# Fitting an antibody Fv to the ribonuclease P protein

The surface this antibody covers includes a stretch of helix, the face of a β-sheet, and neighbouring loops rich in arginine and lysine. It belongs to the protein component of ribonuclease P from Lactobacillales. Every structure and binding effect here is a computational prediction, with no experimental measurement behind it.

Target sequence: MKKSYRVKSEKDFQALFSKGKSYANRKFVIYRLAKEQPHYRLGLSVSKKLGNAVTRNLIKRRLRHIVMALDLKDCHHDIVIIARKGVEGLTYQEMKSNLIHVLKIADLL

Starting Fv: VH: QVQLKESGPGLVAPSQSLSITCTVSGFWDKYFIVSWIRQPPGKGLEWLGVILYLNYKEYNSAFLSRLSISKDNSKSQVFLKMNSLQTDDTAIYYCVRDYDLRLDVWGAGTTVTVSS VL: DVLMTQTPLSLPVSLGDQASISCRSSQSLDFYDGLILLEWYLQKPGQSPQLLIYKASERFSGVPDRFSGSGSGTDFTLKINRVEAEDLGLYYCFQTLDDENTFGGGTKLEIK

Backbone model:
Amino acid sequence: MKKSYRVKSEKDFQALFSKGKSYANRKFVIYRLAKEQPHYRLGLSVSKKLGNAVTRNLIKRRLRHIVMALDLKDCHHDIVIIARKGVEGLTYQEMKSNLIHVLKIADLL
Amino acid sequence: QVQLKESGPGLVAPSQSLSITCTVSGFWDKYFIVSWIRQPPGKGLEWLGVILYLNYKEYNSAFLSRLSISKDNSKSQVFLKMNSLQTDDTAIYYCVRDYDLRLDVWGAGTTVTVSS
Amino acid sequence: DVLMTQTPLSLPVSLGDQASISCRSSQSLDFYDGLILLEWYLQKPGQSPQLLIYKASERFSGVPDRFSGSGSGTDFTLKINRVEAEDLGLYYCFQTLDDENTFGGGTKLEIK
Repeated sequence: MKKSYRVKSEKDFQALFSKGKSYANRKFVIYRLAKEQPHYRLGLSVSKKLGNAVTRNLIKRRLRHIVMALDLKDCHHDIVIIARKGVEGLTYQEMKSNLIHVLKIADLL
Repeated sequence: QVQLKESGPGLVAPSQSLSITCTVSGFWDKYFIVSWIRQPPGKGLEWLGVILYLNYKEYNSAFLSRLSISKDNSKSQVFLKMNSLQTDDTAIYYCVRDYDLRLDVWGAGTTVTVSS
Repeated sequence: DVLMTQTPLSLPVSLGDQASISCRSSQSLDFYDGLILLEWYLQKPGQSPQLLIYKASERFSGVPDRFSGSGSGTDFTLKINRVEAEDLGLYYCFQTLDDENTFGGGTKLEIK
């Protein structure tokens, strides 16, 4: 995923959490914040409670792959996806199905 | 408007199996999430489990060995099966929509009595 | 498992009184900044439960503003500013932090 599509600064994360809208299902929480920007930006949060660094990085890589494959062309939001407990036990297809579901709840799909 | 309705057997003998059907009307898609909750007479609410997309399931660990939840997307139905019933499984059984982590639409419940 | 403890078990009131119901969890229900995975439900006599409060303090659609939820971490409170007859029944807190969800034991709000 290109660097321009990533939420990186602590200030931008804090704006998402304080000003953004939150949506959840049993596997993910999404914060979204509308921005004056040409495309979406994505942040990922995977707690240490979900596993070691190898496991957390695998989860992040899978989530980025799923979001890129969904191709959110009309989205201009900053988005943070937060993995909940239990995500570490999901297959790729289960991650994808749950992420599609919460994105629909959040009106991003 | 979304509605859920439980249909169950009423009276069941001990050691037999319970089957309850939850029928959803008003809206349904393959992402629709249903939780099952029961309430024994004079007691509190007890969460039993949930079914998600791709038939992924979570169960209350106390029921894991004898509880099964399934669904049929073509009929907008969710099914609860519980084996090895005992008299303390007597309860009102509810199916409930889980949306945005809220149990926001409840069925009216179906009473199941386990008695000889 | 996240254990949920409600107090009191029974809360006798007069109509018009303020009522306060406590819920305590065995683990923090704070998920992220401002997101708290705690809900309150009311079960009126002979009815199915209904959602009152989600995210610890957000009133569900159609819930009167005399209901308010507060708290964070492990300690939560539901307040009813002026109890009406339609408010009588069983109140439950409910946590959605983990895969396995749990209700509190319930609090019966009843007339003195």

Binder residues carry H: for the heavy chain or L: for the light chain, and target residues have no prefix. Numbering is sequential along each chain. Each mutant is built on the running best, initially the starting Fv, and compared with it.

## 1. L:Y32F+L:E100L

Should we consider L:Y32F+L:E100L a downgrade from the running best? Yes, a predicted downgrade. L:Tyr32 in CDR-L1 rests against Phe17, Ser45 and Ile82, while L:Glu100 in CDR-L3 only grazes Arg26. With a hydroxyl and a negative charge removed, the mutant has no reliable modelled pose, and we cannot tell which loss matters.

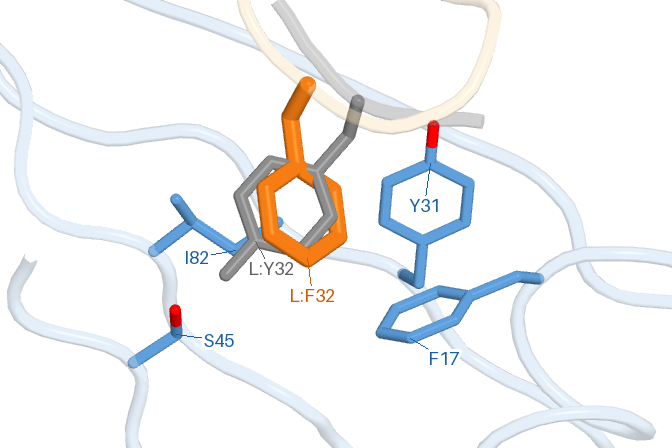
L:Y32F near Phe17, Tyr31, Ser45 and Ile82, with the old side chain gray, the new one orange and target residues blue. Here and below, any dashes link polar atoms that lie close in one sampled model; the text counts only contacts that most of the models share.

## 2. H:Y31H+L:L35G

Suppose we introduce H:Y31H+L:L35G: what happens to binding? It is predicted to stay put. H:Tyr31 in CDR-H1 lies against Ile100, His101 and Lys104 of the helix, whereas histidine reaches only His101. In CDR-L1, glycine gives up the contact between L:Leu35 and Val29. These losses do not explain the unchanged result, and neither substitution is kept.

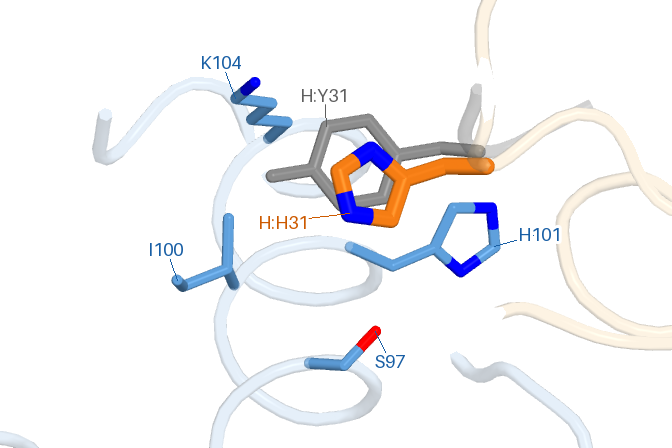
H:Y31H beside Ile100, His101 and Lys104.

## 3. H:Y31N

Does H:Y31N bring stronger binding than the running best? No, predicted binding weakens. The tyrosine's helix contacts, including a backbone hydrogen bond to His101, give way to an uncertain pose. Small, polar asparagine probably covers this patch less well than a ring.

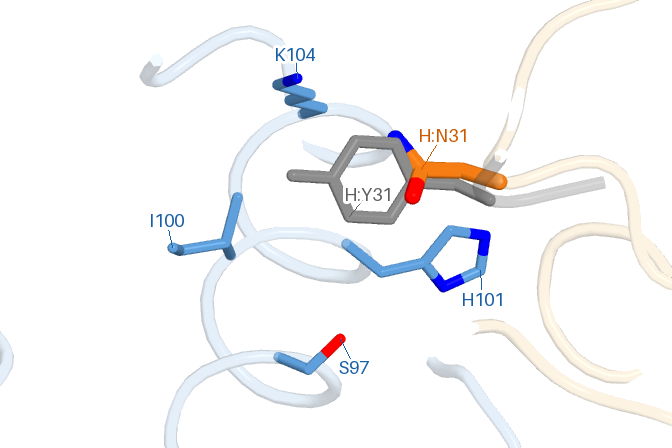
H:Y31N beside Ser97, Ile100, His101 and Lys104.

## 4. H:L54V+L:Y32R

Is H:L54V+L:Y32R a step down? No, it is modelled as essentially a lateral move. H:Leu54 in CDR-H2 sits against Gln93 and Ser97, but the shorter valine just brushes the helix. L:Arg32 retains Phe17 and Ile82, adds Tyr31 and hydrogen-bonds to Ser45. A gain may offset a loss, though the pair cannot establish that.

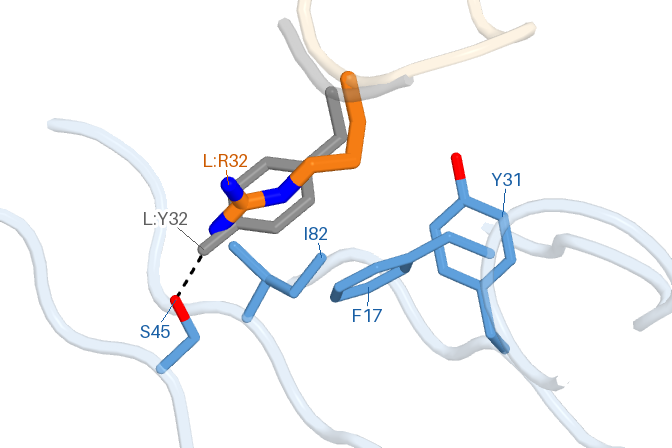
L:Y32R among Phe17, Tyr31, Ser45 and Ile82.

## 5. L:Y32A

What happens to binding with L:Y32A? Predicted binding increases, and this becomes the running best. Alanine gives up the ring's packing and only skims Tyr31 and Ile82. Elsewhere, H:Leu54 trades Ser97 for Glu94, and H:Tyr31 loses its backbone hydrogen bond. The contacts offer no clear reason for the gain; perhaps a smaller side chain lets CDR-L1 settle more comfortably.

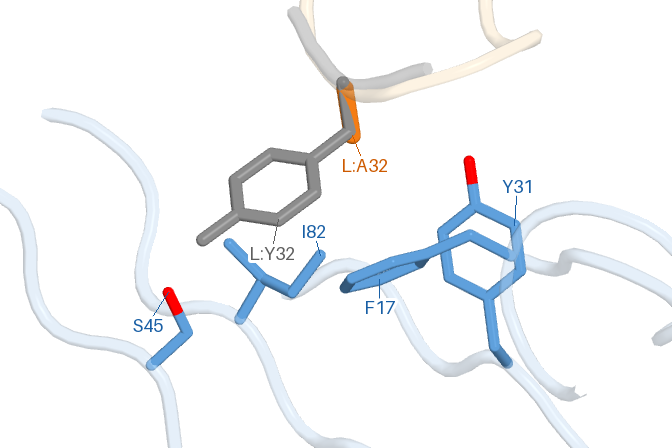
L:Y32A near Phe17, Tyr31, Ser45 and Ile82.

## 6. H:L54D

Does H:L54D strengthen binding? No, it is predicted to weaken sharply. Leucine packs against Gln93 and Glu94, while aspartate merely grazes Ser97. We lose a nonpolar surface and put a negative charge near Glu94, both plausible costs.

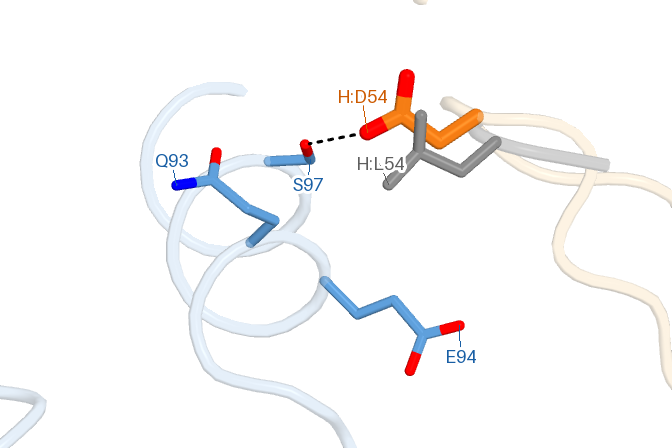
H:L54D beside Gln93, Glu94 and Ser97.

## 7. H:E58Y+L:K55Q

Would H:E58Y+L:K55Q count as a downgrade? Yes, a large one in the prediction. In the running best, H:Glu58 of CDR-H2 forms salt bridges with Arg26 and Lys27, and L:Lys55 of CDR-L2 hydrogen-bonds to the side chain and backbone of Ser22. Neutralizing both leaves no dependable pose. Losing the salt bridges is a reasonable suspect, but it is not isolated.

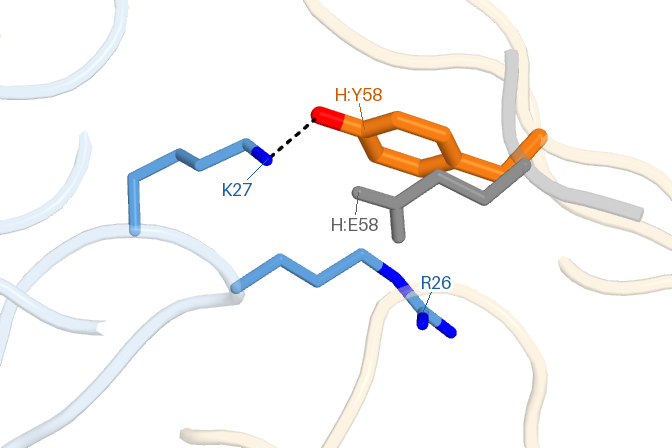
H:E58Y next to Arg26 and Lys27.

## 8. H:D100I+H:L101F

If we make H:D100I+H:L101F, how does binding respond? Predicted binding falls steeply. In CDR-H3, H:Asp100 hydrogen-bonds to the Ala24 backbone, and H:Leu101 nestles among Ala24, Asn25, Arg26 and Arg84. The mutant cannot be placed with confidence. A branched isoleucine and a rigid ring may crowd this spot, but either could be responsible.

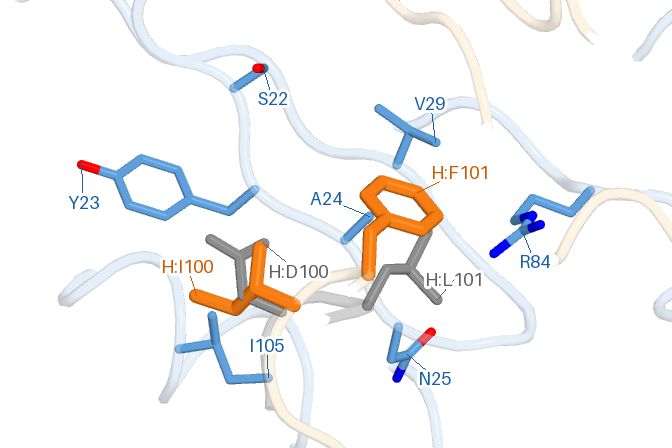
H:D100I+H:L101F near Tyr23, Ala24, Asn25, Arg84 and Ile105.

## 9. L:K55S

Does L:K55S give tighter binding? No, modelled binding weakens. Both hydrogen bonds to Ser22 disappear, and the serine makes no lasting target contact. It is probably too short to span the gap, and a new backbone bond between H:Leu101 and Ala24 does not compensate.

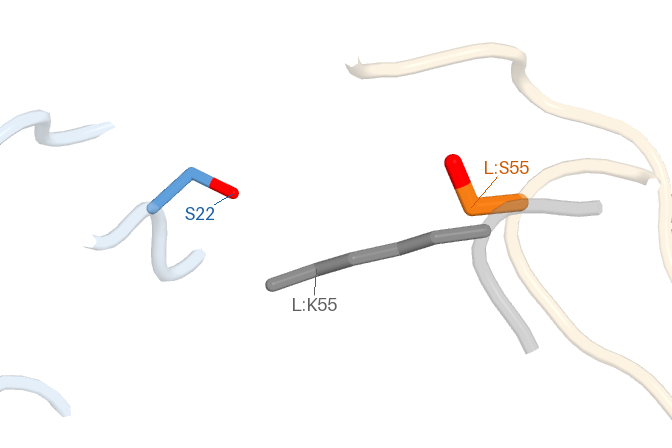
L:K55S opposite Ser22.

## 10. H:V50R

Should we call H:V50R a downgrade? Yes, a severe predicted one. H:Val50 in CDR-H2 packs against Arg26, and with arginine in its place no trustworthy pose emerges. A long, positive side chain would likely both crowd and repel the target's arginine.

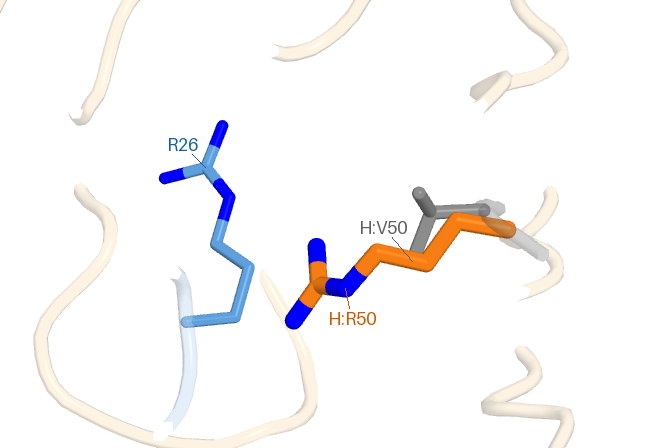
H:V50R next to Arg26.

## 11. H:Y56L+H:Y99A

What does H:Y56L+H:Y99A do to binding? The prediction is a decrease. H:Tyr56 in CDR-H2 spans Lys27, Leu90 and Glu94, of which leucine keeps only Leu90. In CDR-H3, alanine loses the contact that H:Tyr99 makes with Ile105. Reduced packing probably explains the result, although we cannot divide the cost between the two rings.

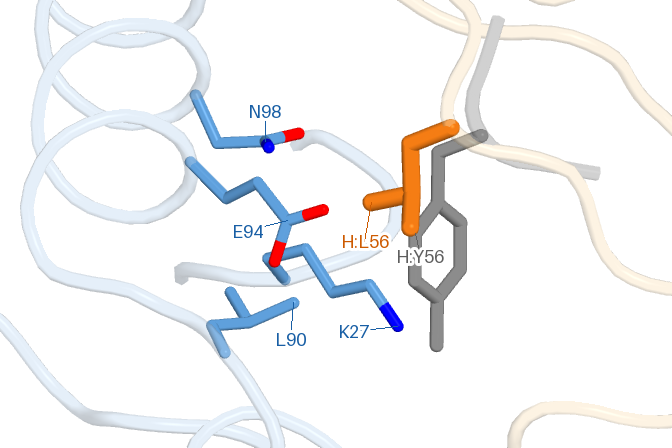
H:Y56L near Lys27, Leu90 and Glu94.

## 12. H:D100M+L:D99Q

Does H:D100M+L:D99Q bind more strongly? No, its predicted binding roughly matches the running best. Methionine keeps the aspartate's packing against Tyr23 and Ile105 but loses the hydrogen bond to Ala24. In CDR-L3, L:Gln99 preserves the backbone bond to Arg26, reaches Lys85 and Gly86, and hydrogen-bonds to the Gly86 backbone. The changes may cancel, and neither is kept.

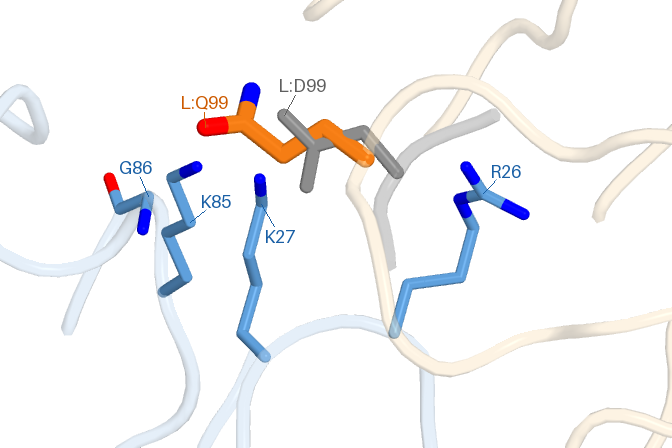
L:D99Q near Arg26, Lys27, Lys85 and Gly86.

## 13. H:Y31H+L:N101H

Is H:Y31H+L:N101H a step backward? Yes, a large predicted one. H:Tyr31 now packs against Ser97, Ile100 and His101, and L:Asn101 in CDR-L3 hydrogen-bonds to Arg26; the mutant's pose is unresolved. Since H:Y31H was tolerated in mutant 2, suspicion falls on L:N101H. However, both the background and the accompanying substitution differ, so that remains an inference.

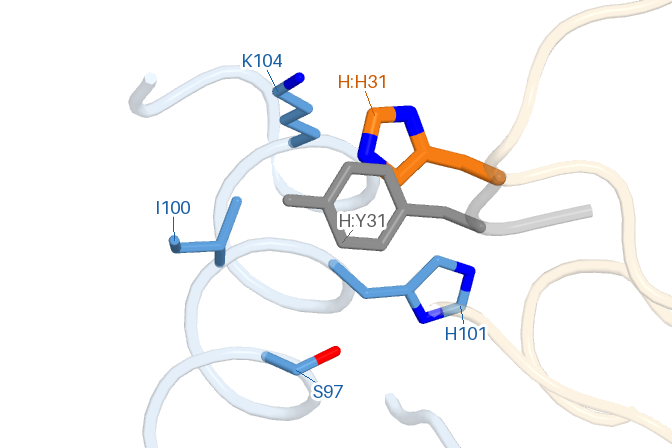
H:Y31H beside Ser97, Ile100 and His101.

## 14. H:L54N

Suppose we introduce H:L54N: where does binding go? Far down, in the prediction. The leucine's packing against Gln93 and Glu94 is replaced by no convincing pose. Asparagine is neutral, so charge repulsion is unlikely to be the whole story for aspartate. With valine tolerated in a pair, this position appears to prefer nonpolar side chains.

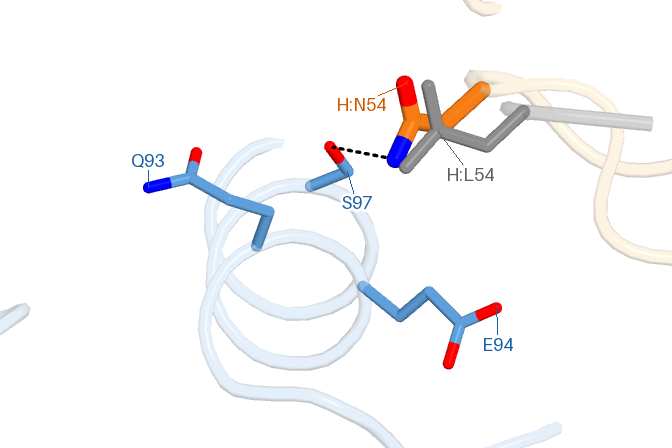
H:L54N beside Gln93, Glu94 and Ser97.

## 15. L:D33P

Does L:D33P bring stronger binding? Yes, stronger binding is predicted, and this becomes the running best. Like aspartate, proline packs against Phe17 and makes a backbone hydrogen bond to Tyr31, so the contacts alone do not explain the gain. Proline may stiffen CDR-L1 in a useful shape, and its nonpolar ring may suit Phe17 better than a carboxylate does.

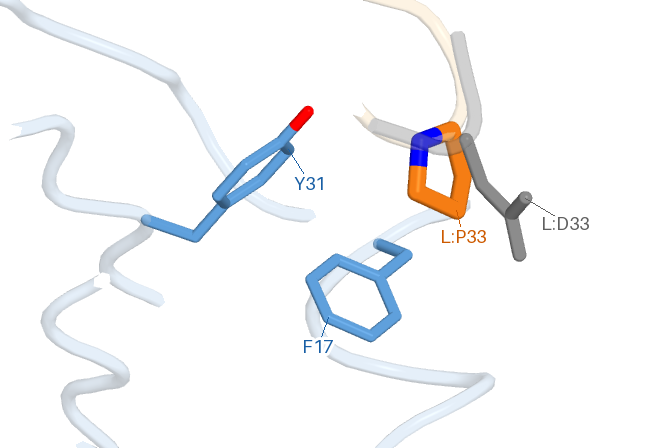
L:D33P against Phe17 and Tyr31.

## 16. H:V50A+L:D99E

Should we regard H:V50A+L:D99E as a downgrade? No, it is a predicted upgrade, and both substitutions enter the running best. H:Ala50 still touches Arg26 with less bulk. L:Glu99 keeps the backbone bond to Arg26 and adds a salt bridge with Lys27 and packing against Lys85 and Gly86. Elsewhere, H:Tyr31 regains Lys104, while H:Leu101 trades its Asn25 contact for a backbone bond to Ala24. Glutamate's reach and charge plausibly suit these basic loops, but the credit belongs to the pair.

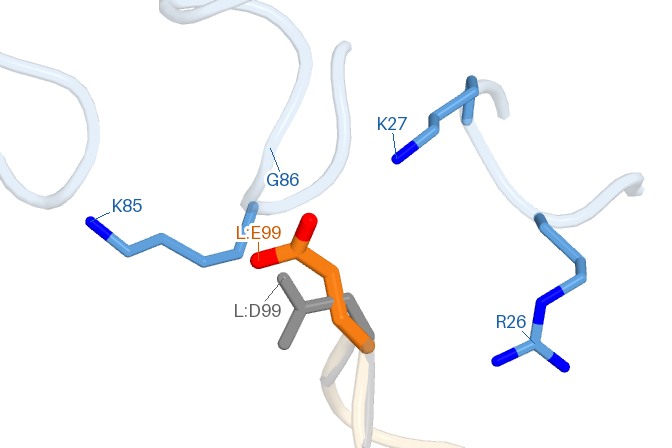
L:D99E near Arg26, Lys27, Lys85 and Gly86.

## 17. H:S35Y

What happens to binding with H:S35Y? It is expected to stay about level, so the substitution is not kept. H:Ser35 in CDR-H1 scarcely reaches Arg26, whereas tyrosine packs against it and hydrogen-bonds to it. Yet the salt bridges from H:Asp98 to Arg26 and from L:Glu99 to Lys27 disappear, as does the H:Leu101 bond to Ala24. The new contacts seem to displace existing ones.

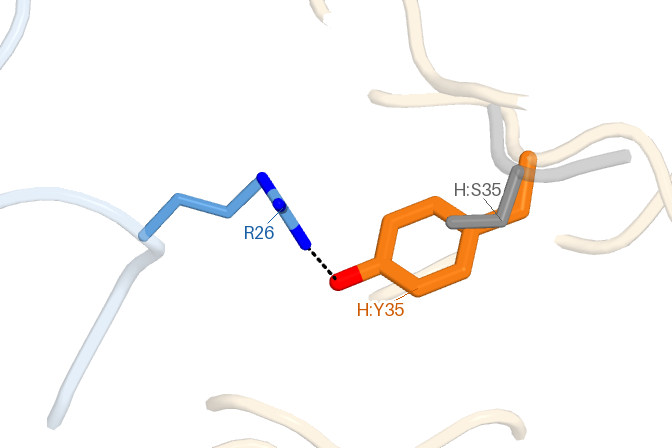
H:S35Y next to Arg26.

## What this target wants from a binder

The best design overall is mutant 16, carrying H:V50A+L:Y32A+L:D33P+L:D99E. Its interface is modelled with confidence, and its predicted binding is far better than that of the starting Fv.

Final Fv: VH: QVQLKESGPGLVAPSQSLSITCTVSGFWDKYFIVSWIRQPPGKGLEWLGAILYLNYKEYNSAFLSRLSISKDNSKSQVFLKMNSLQTDDTAIYYCVRDYDLRLDVWGAGTTVTVSS VL: DVLMTQTPLSLPVSLGDQASISCRSSQSLDFAPGLILLEWYLQKPGQSPQLLIYKASERFSGVPDRFSGSGSGTDFTLKINRVEAEDLGLYYCFQTLDEENTFGGGTKLEIK

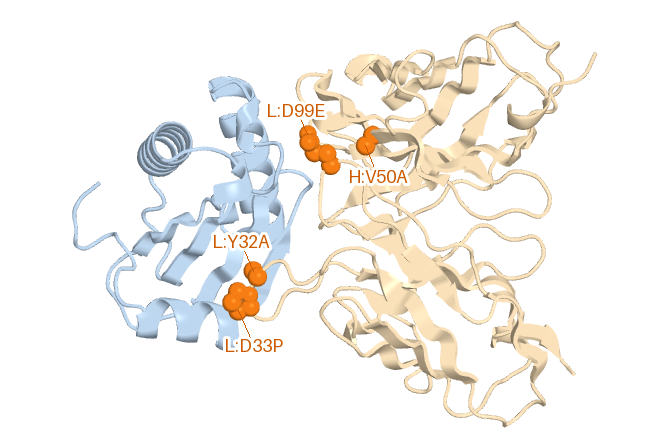
The whole final complex, with the target pale blue, the binder pale orange and side chains that differ from the start as orange spheres.

Around Arg26 and Lys27, the predictions favor acidic and hydrogen-bonding partners: H:Glu58, H:Asp98, L:Glu99 and L:Asn101. They favor a small neighbour at H:50, where arginine is to be avoided, and extra bulk at H:35 brings no net gain.

Along the helix, they favor nonpolar H:Leu54 over aspartate or asparagine, and a ring at H:31 over asparagine. H:Tyr56 and H:Tyr99 appear worth keeping, though they are tested only together.

Near the sheet and Phe17, they favor compact L:Ala32 and L:Pro33, with L:Lys55 long enough to reach Ser22. H:Asp100 and H:Leu101 hold the Ala24 backbone, and replacing them jointly with isoleucine and phenylalanine is disfavored. Throughout, predicted binding appears to depend more on how well a side chain's size and chemistry fit than on how much of the target it touches.